A minibinder for an archaeal ArnR1-like winged helix-turn-helix protein

The surface this binder covers is largely helical, with exposed hydrophobic side chains, a basic patch near the target's N-terminus, a cluster of acids and a C-terminal tail. It belongs to an archaeal ArnR1-like winged helix-turn-helix domain-containing protein.

Target sequence: MFKKRRIKKDYDAALAEGETGDAEKILKENPWLQDYIEEDDDAEIGFKQICGAIGIMEDELHGPVPIDEVLYCLEMDFSNKMPASELESLLISLEAKNYIKNEAGGYTLTIEGGRICDNYLNKISRELHQELELDSI

Starting binder, 87 residues: RRVRYPRYTDEEKVEIAKKIAEKIDKKGLEKAVEAVKLMSEGKFEEARKILEGEEDLWEVLRFAYRTGEVDFDALYEIFKARVEEAR

Computed backbone of the complex, before any changes:
């Protein structure tokens, strides 16, 4: 059930943990992954998910996103349950990088943070469409 | 900034629902039926709890819901029919 999606997650996790031997074994057993292991690593996966979460919730709330809504979206949409203290630390880093702004009522994306958000969400969408073997619809 | 694909027709959203159903094995099918029903009612926390241990299925369904790419009524009926066929 959703085998390619699971295999891709295992590959990404192995890379994130520095388990290059495990990652190489996964790649050897699944050559199709070669088409999906593209280059970009400008931000860690956690930063990309936080930008994605803020973007999603910004659209839903029609305004700045409180930290509790970011935590909720990370858990519900990305299966990333992190402590609030960890998220606060990452938000400080993202703000320092000018990917987000802290405004009255919560966080918003800058233009650059918005690019990270859109790239990440579009990547997830492409991976789903390929898993489902959708033709050009 | 959530991903949007407004160009899918109603018929294409049904076809995508069929594609999702093809990927689900019998083992998770009854949970999938209940979760899709709960999601269509906006009961996402309950649906996630039903799919505890089926994280990939949850993530796929949640993203499909967010984007509007899938006809969830069709998905429910397809899953329900498959459960009844398995009996």
């Amino acid at each position: 059930m959703f085998k390619k999606r699971r295999i891709k997650k295992d590959y990404d996790a192995a890379l994130a943990e520095g388990e290059t031997g495990d990652a190489e074994k996964i790649l050897k057993e699944n050559p199709w992954l070669q088409d999906y292991i593209e280059e970009d690593d400008d931000a860690e996966i956690g930063f990309k998910q936080i930008c994605g979460a803020i973007g999603i919730m910004e659209d839903e709330l029609h305004g700045p996103v409180p930290i509790d809504e970011v935590l909720y979206c990370l858990e519900m949409d990305f299966s990333n349950k992190m402590p609030a203290s960890e998220l606060e630390s990452l938000l400080i880093s993202l703000e320092a990088k000018n990917y987000i702004k802290n405004e009255a009522g919560g966080y918003t994306l800058t233009i650059e943070g918005g690019r990270i958000c859109d790239n990440y969400l579009n990547k997830i969408s492409r991976e789903l469409h390929q898993e489902l073997e959708l033709d050009s619809i | 900034r959530r991903v949007r694909y407004p160009r899918y027709t109603d018929e294409e959203k049904v076809e995508i629902a069929k594609k999702i159903a093809e990927k689900i094995d019998k083992k998770g099918l009854e949970k999938a039926v209940e979760a899709v029903k709960l999601m269509s009612e906006g009961k996402f926390e309950e649906a996630r709890k039903i799919l505890e241990g089926e994280e990939d299925l949850w993530e796929v369904l949640r993203f499909a819901y967010r984007t509007g790419e899938v006809d969830f009524d069709a998905l429910y009926e397809i899953f329900k029919a498959r459960v009844e066929e398995a009996r």

All structures and binding changes here come from computation, and none has been checked by experiment. Each variant is made from the best design so far and compared with it. Swapped residues always belong to the binder, and the partners they touch belong to the target.

1. I20F/A21F puts two aromatic rings in the binder's first helix, where Ile20 rests against Leu132 and Ala21 has no steady partner. What is the predicted effect on binding?

Result: Negative, and strongly so. The variant cannot be placed reliably on the target. Two bulky neighbors may crowd the helix, though neither can be blamed alone.

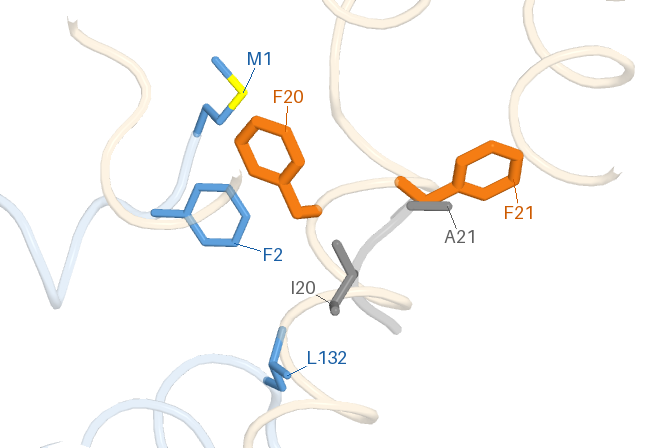
I20F/A21F laid onto the earlier pose near target Met1, Phe2 and Leu132, with old side chains gray, new ones orange and target residues blue. Only one of the repeated predictions is pictured each time, with dashes for its possible hydrogen bonds; the discussion ignores those that don't recur across predictions.

2. P6K/R48K changes Pro6, a loop residue with no steady partner, and Arg48, which lies against Met76 from helix 3. Is the pair predicted to be harmful or helpful?

Result: Helpful, apparently. Lys6 hydrogen-bonds to the backbone of Ile137, and Lys48 touches both Glu75 and Met76. A flexible, positive side chain plausibly suits each spot, one at the target's C-terminus and one beside an acid. Both swaps are carried forward.

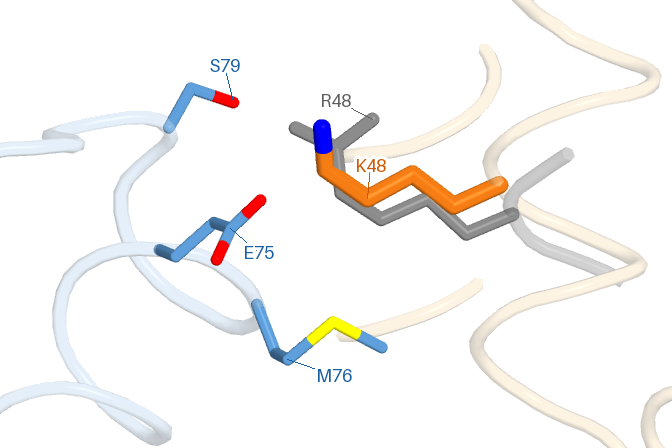
R48K with target Glu75, Met76 and Ser79.

3. In D25Y/F44Q/E45K, Asp25 only grazes Met1, Phe44 grazes Met76, and Glu45 sits against Tyr72. Do these swaps reduce affinity?

Result: Yes, predicted affinity falls sharply, and no dependable binding arrangement emerges. The charge reversal beside Tyr72 could be responsible, as could losing a ring that may support the binder's fold.

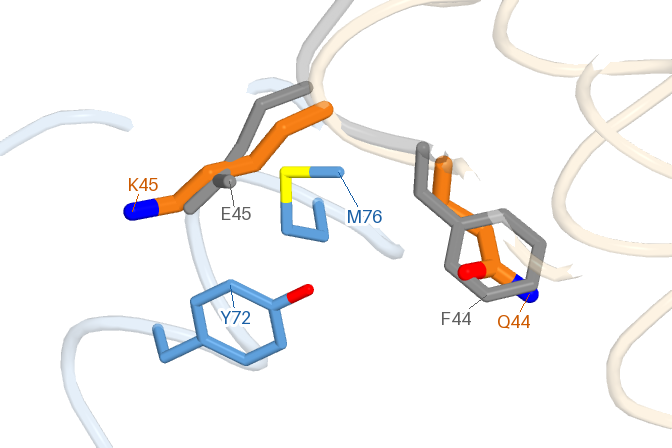
E45K and F44Q with target Tyr72 and Met76.

4. R1E/V60A/R66P alters Arg1, which touches Gly114, and two residues in helix 4. Val60 contacts Phe2 and Leu128, while Arg66 touches Ile56 and forms salt bridges with Glu60 and Asp77. How does this variant compare with the best design so far?

Result: It is predicted to bind far worse, with its position uncertain. Proline cannot make those salt bridges and tends to disrupt helices, and alanine offers less hydrophobic surface. Either could contribute.

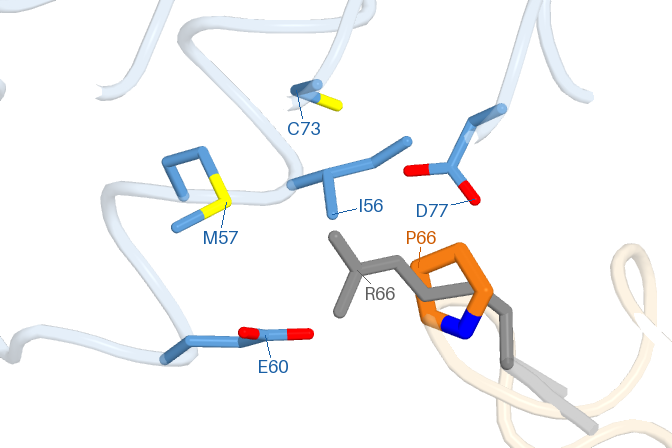
R66P with target Ile56, Glu60 and Asp77.

5. E15D/I20L/E54D makes conservative changes to Glu15, which touches Ile137, Ile20, which meets Leu132, and Glu54, which brushes Met1. Does the variant retain, exceed or fall short of the binding of the best design so far?

Result: It falls short in the prediction. Leu20 reaches Phe2 as well as Leu132, but neither aspartate holds a steady contact. The shorter acids may lack reach, or position 20 may prefer isoleucine's shape.

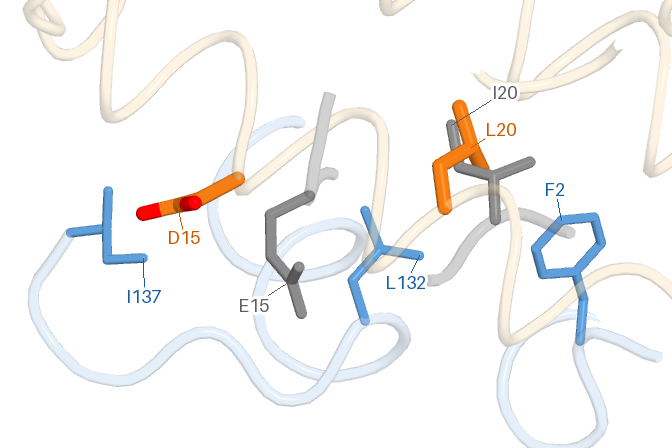
I20L and E15D with target Phe2, Leu132 and Ile137.

6. E45D/R62I shortens the acid beside Tyr72 and replaces Arg62, which lies against Met76 and forms a salt bridge with Asp77. Does this impair binding?

Result: No, predicted binding is left about intact. Asp45 hydrogen-bonds to Tyr72, and Ile62 still touches Asp77, although the charge pairing is gone. That salt bridge seems dispensable here, but with no gain the swaps are not kept.

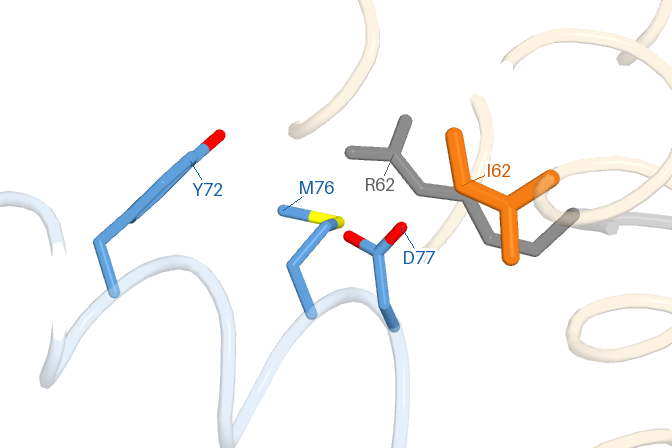
R62I with target Tyr72, Met76 and Asp77.

7. W58L/E69T removes two hydrogen-bonding groups. Trp58 rests on Met76 and bonds to its backbone, and Glu69 bonds to His129. What is the expected effect on binding?

Result: Negative, by a wide margin. Neither Leu58 nor Thr69 keeps a steady partner. Both are probably too short, and leucine also lacks tryptophan's hydrogen-bond donor.

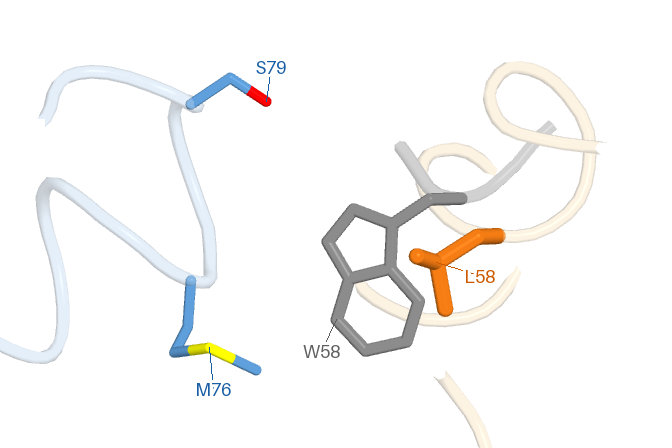
W58L with target Met76 and Ser79.

8. E12L/F44Y changes Glu12, which lies against Ile137, and Phe44, which only skims Met76. Is this harmful or helpful?

Result: Very harmful, the prediction suggests. Leu12 and Tyr44 touch much what their predecessors did, while binder Glu15 and Lys19 lose Ile137 and binder Phe63 loses Leu128. The swapped residues' own contacts do not explain so large a drop.

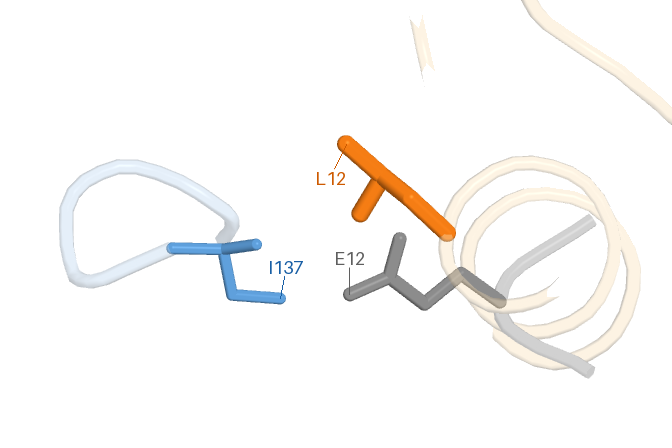
E12L with target Ile137.

9. Y8L/R66N replaces Tyr8, which contacts Ile137, and Arg66, the partner of Glu60 and Asp77. Does it reduce affinity?

Result: Yes, computed affinity drops steeply, and the binder has no trustworthy placement. Asparagine is short and neutral, so it probably cannot bridge the two acids. Losing the tyrosine may add to the cost.

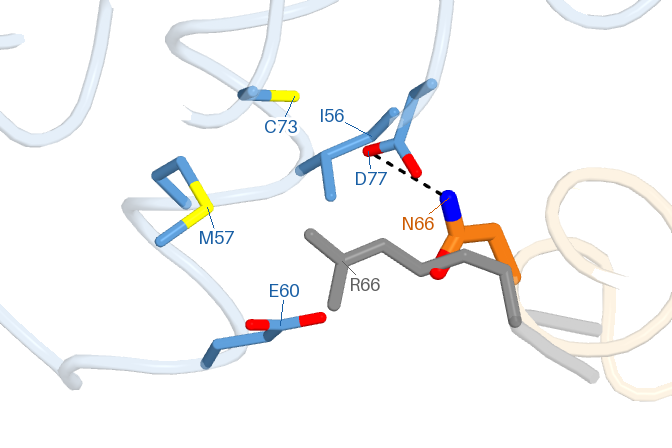
R66N with target Ile56, Glu60 and Asp77.

10. In E12V/I20F/L57T, Glu12 touches Ile137, Ile20 touches Leu132, and Leu57 covers Met1 and Phe2. How does the variant's binding compare with that of the best design so far?

Result: It is modelled as binding much worse. Phe20 contacts Phe2 and Leu132, but Val12 and Thr57 only brush the old partners. A small, polar threonine is probably poor cover for the target's hydrophobic N-terminus, though the other swaps may share the blame.

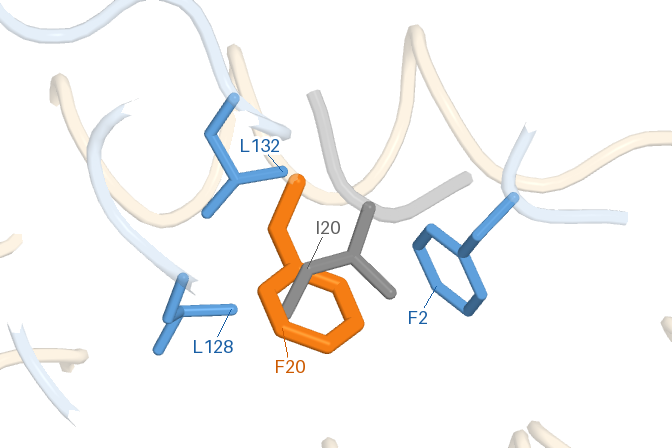
I20F with target Phe2, Leu128 and Leu132.

11. D56N/R66H changes Asp56, which forms salt bridges with Arg5 and Lys9, and Arg66, which does so with Glu60 and Asp77. Does the variant retain, exceed or fall short of the binding of the best design so far?

Result: It falls far short in the prediction, with no credible docking position. Asparagine is neutral and histidine mostly so, which likely weakens charge pairing at both sites. Three different replacements for Arg66 have now accompanied this outcome, always alongside other swaps.

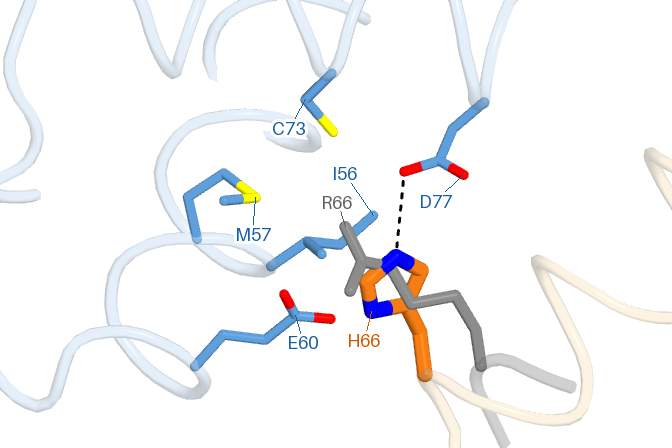
R66H with target Ile56, Glu60 and Asp77.

12. I24L/W58F keeps both positions hydrophobic. Ile24 contacts Met1 and Phe2, and Trp58 holds Met76 by packing and a backbone hydrogen bond. Is binding impaired?

Result: Yes, predicted binding is badly impaired. Leu24 only skims Phe2, and Phe58 lies on Met76 without the hydrogen bond. Together with variant 7, this suggests that tryptophan's ring NH or its size matters.

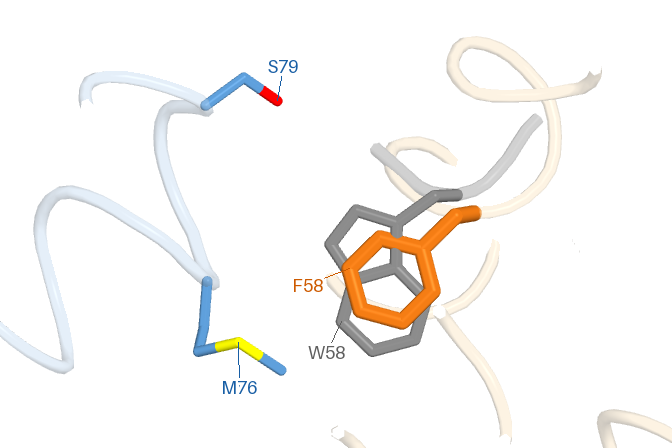
W58F with target Met76 and Ser79.

13. R1H/I24V/E69M changes three loop residues: Arg1 beside Gly114, Ile24 against Met1 and Phe2, and Glu69, which hydrogen-bonds to His129. What is the predicted effect?

Result: Positive. His1 touches Leu109 and Gly114 and hydrogen-bonds to Asp118, Met69 settles against Leu128, and Val24 just brushes Met1. Binder Tyr8 now bonds to His129. A compact ring at position 1 and a flexible nonpolar chain at 69 may fit better, though no swap is isolated. All three are carried forward.

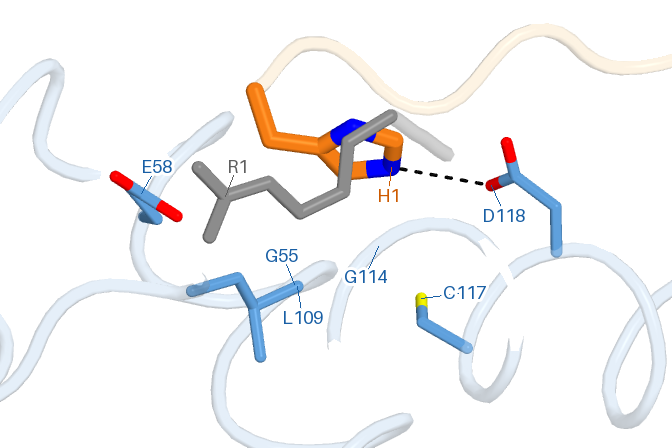
R1H, with the old binder laid onto the new pose, near target Leu109, Gly114 and Asp118.

14. K19R/M69F enlarges Lys19, which lies along Leu132 and Leu134, and Met69, which meets Leu128. Is that harmful or helpful?

Result: Harmful, by the prediction. Arg19 hydrogen-bonds to the backbones of Leu132 and Glu133 but leaves Leu134, and Phe69 shifts to His129. The new bonds may not repay the lost leucine contacts.

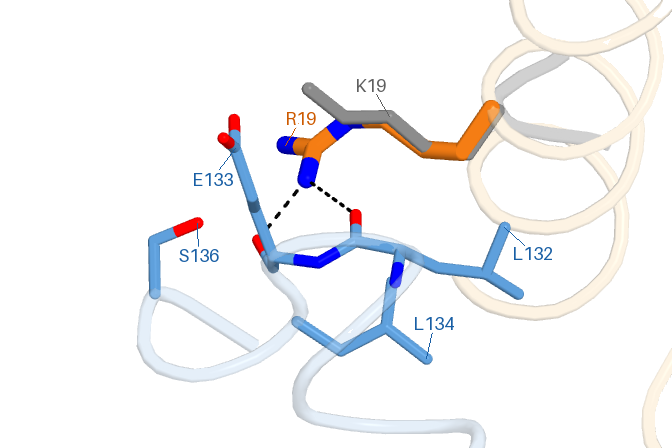
K19R with target Leu132, Glu133 and Leu134.

15. In V3A/R62Y/M69Y, Val3 touches Leu121, Arg62 meets Met76 and Asp77, and Met69 touches Leu128. Do the swaps reduce affinity?

Result: Yes, computed affinity seems to decrease. Ala3 has no steady partner, Tyr62 keeps both neighbors without the salt bridge, and Tyr69 bonds to Ser125 and rests on His129. Both aromatics tried at 69 miss Leu128, perhaps because a rigid ring cannot follow methionine's path.

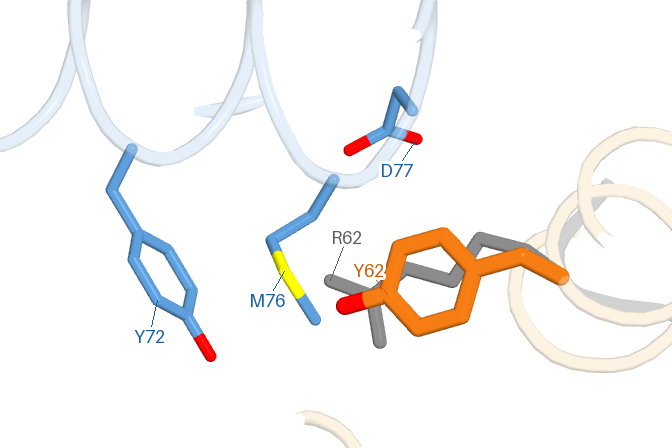
R62Y with target Tyr72, Met76 and Asp77.

16. K43R/R62I changes Lys43, which has no steady partner, and Arg62, which touches Met76 and pairs with Asp77. How does the variant compare with the best design so far?

Result: It is predicted to bind comparably and is not kept. Arg43 also finds no partner, and Ile62 touches only Asp77. As in variant 6, isoleucine appears to be tolerated here.

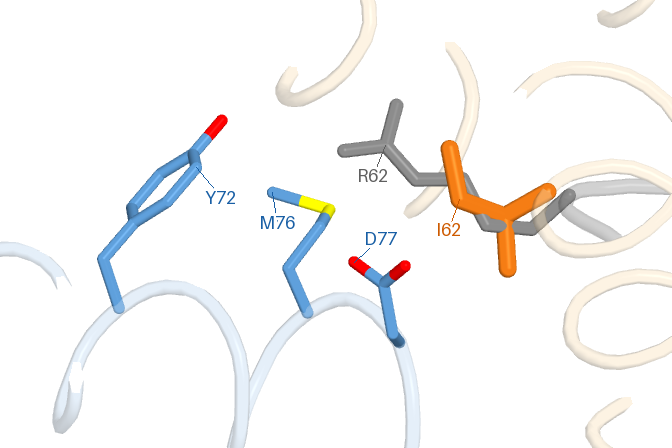
R62I with target Tyr72, Met76 and Asp77.

17. K6M/R62N removes two positive charges: Lys6, now resting against Ile137, and Arg62, beside Met76 and Asp77. Does the variant retain, exceed or fall short of the binding of the best design so far?

Result: It is expected to fall far short. Met6 has no steady contact, and Asn62 hydrogen-bonds to Asp77. Since isoleucine is tolerated at 62, losing that charge is an unlikely explanation by itself. Asparagine's small polar side chain or the loss of Lys6 may matter more.

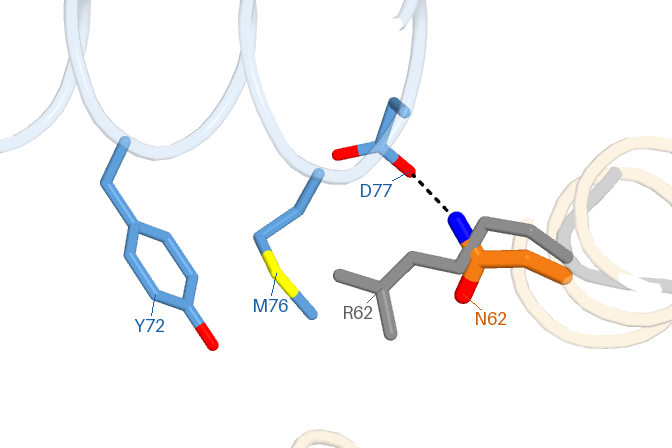
R62N with target Tyr72, Met76 and Asp77.

18. Y8D/K23Q/V60I alters Tyr8, which holds His129 and Ile137; Lys23, which touches Phe2 and Leu132 and bonds to Glu131's backbone; and Val60, which meets Phe2, Arg5 and Leu128. Does it impair binding?

Result: Yes, severely, in the prediction. Asp8 hardly reaches His129, Gln23 engages only Phe2, including its backbone, and Ile60 keeps valine's partners. Binder Lys6, Glu12 and Ile16 all lose Ile137, suggesting a looser hold on the target's tail.

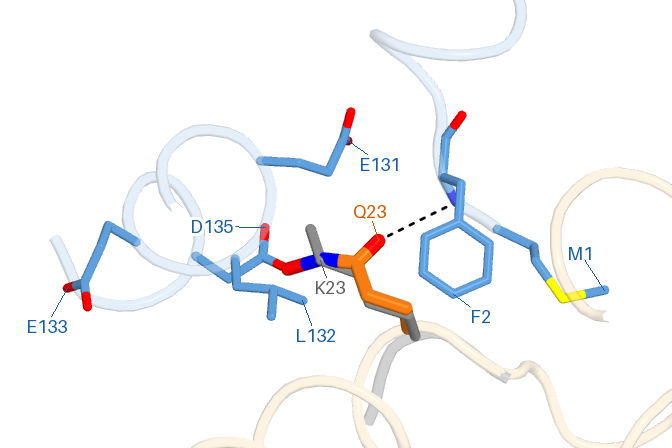
K23Q with target Phe2, Glu131 and Leu132.

19. K48G/F63A trims Lys48, which touches Met76, and Phe63, which spans Ile124, Ser125 and Leu128. What is the computed effect on binding?

Result: Negative, and heavily so. Gly48 has no steady partner, and Ala63 only grazes Arg5, Ile124 and Leu128. Removing the ring probably leaves a hydrophobic gap, while glycine may also weaken helix 3.

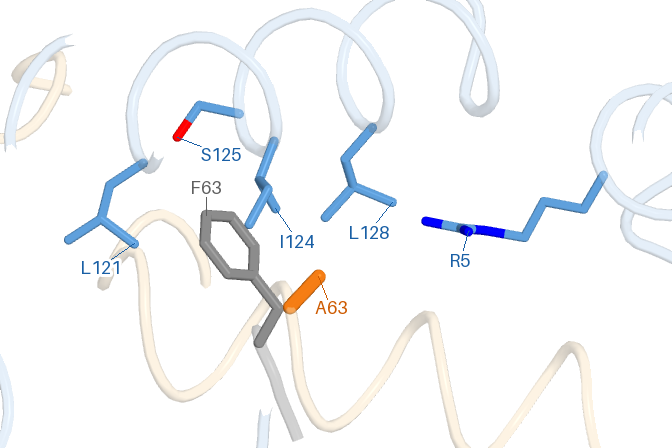
F63A with target Arg5, Ile124, Ser125 and Leu128.

The best design overall is variant 13, carrying R1H/P6K/I24V/R48K/E69M. It is predicted to bind far better than the start, with a confidently modelled interface.

Final binder: HRVRYKRYTDEEKVEIAKKIAEKVDKKGLEKAVEAVKLMSEGKFEEAKKILEGEEDLWEVLRFAYRTGMVDFDALYEIFKARVEEAR

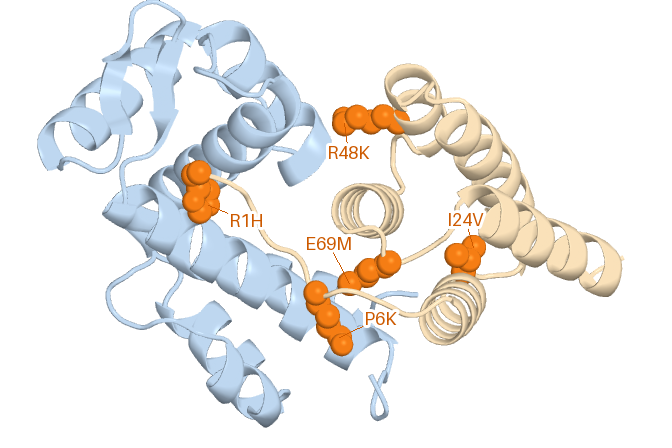
The whole final complex, with the target pale blue, the binder pale orange and side chains that differ from the start shown as orange spheres.

So what does this target want? Because every variant combines swaps, preferences at single positions are inferences. The predictions favor a binder whose helix 4 matches both charge and shape. Its Asp56 and Glu59 face target Arg5 and Lys9, and its Arg66 bridges target Glu60 and Asp77. Its Trp58 gives target Met76 a broad ring and a hydrogen bond, while hydrophobic Leu57, Val60 and Phe63 cover target Phe2, Ile124 and Leu128.

Around that center, they favor binder Tyr8 against target His129 and Ile137, and binder Lys19, Ile20 and Lys23 along the target's tail. They also favor histidine at binder position 1, lysines at 6 and 48, an acid at 45 and flexible methionine at 69. Position 62 accepts arginine or isoleucine.

The predictions argue against neutralizing binder Asp56 or Arg66, shrinking Tyr8, Trp58 or Phe63, and placing aromatic rings at 20 or 69.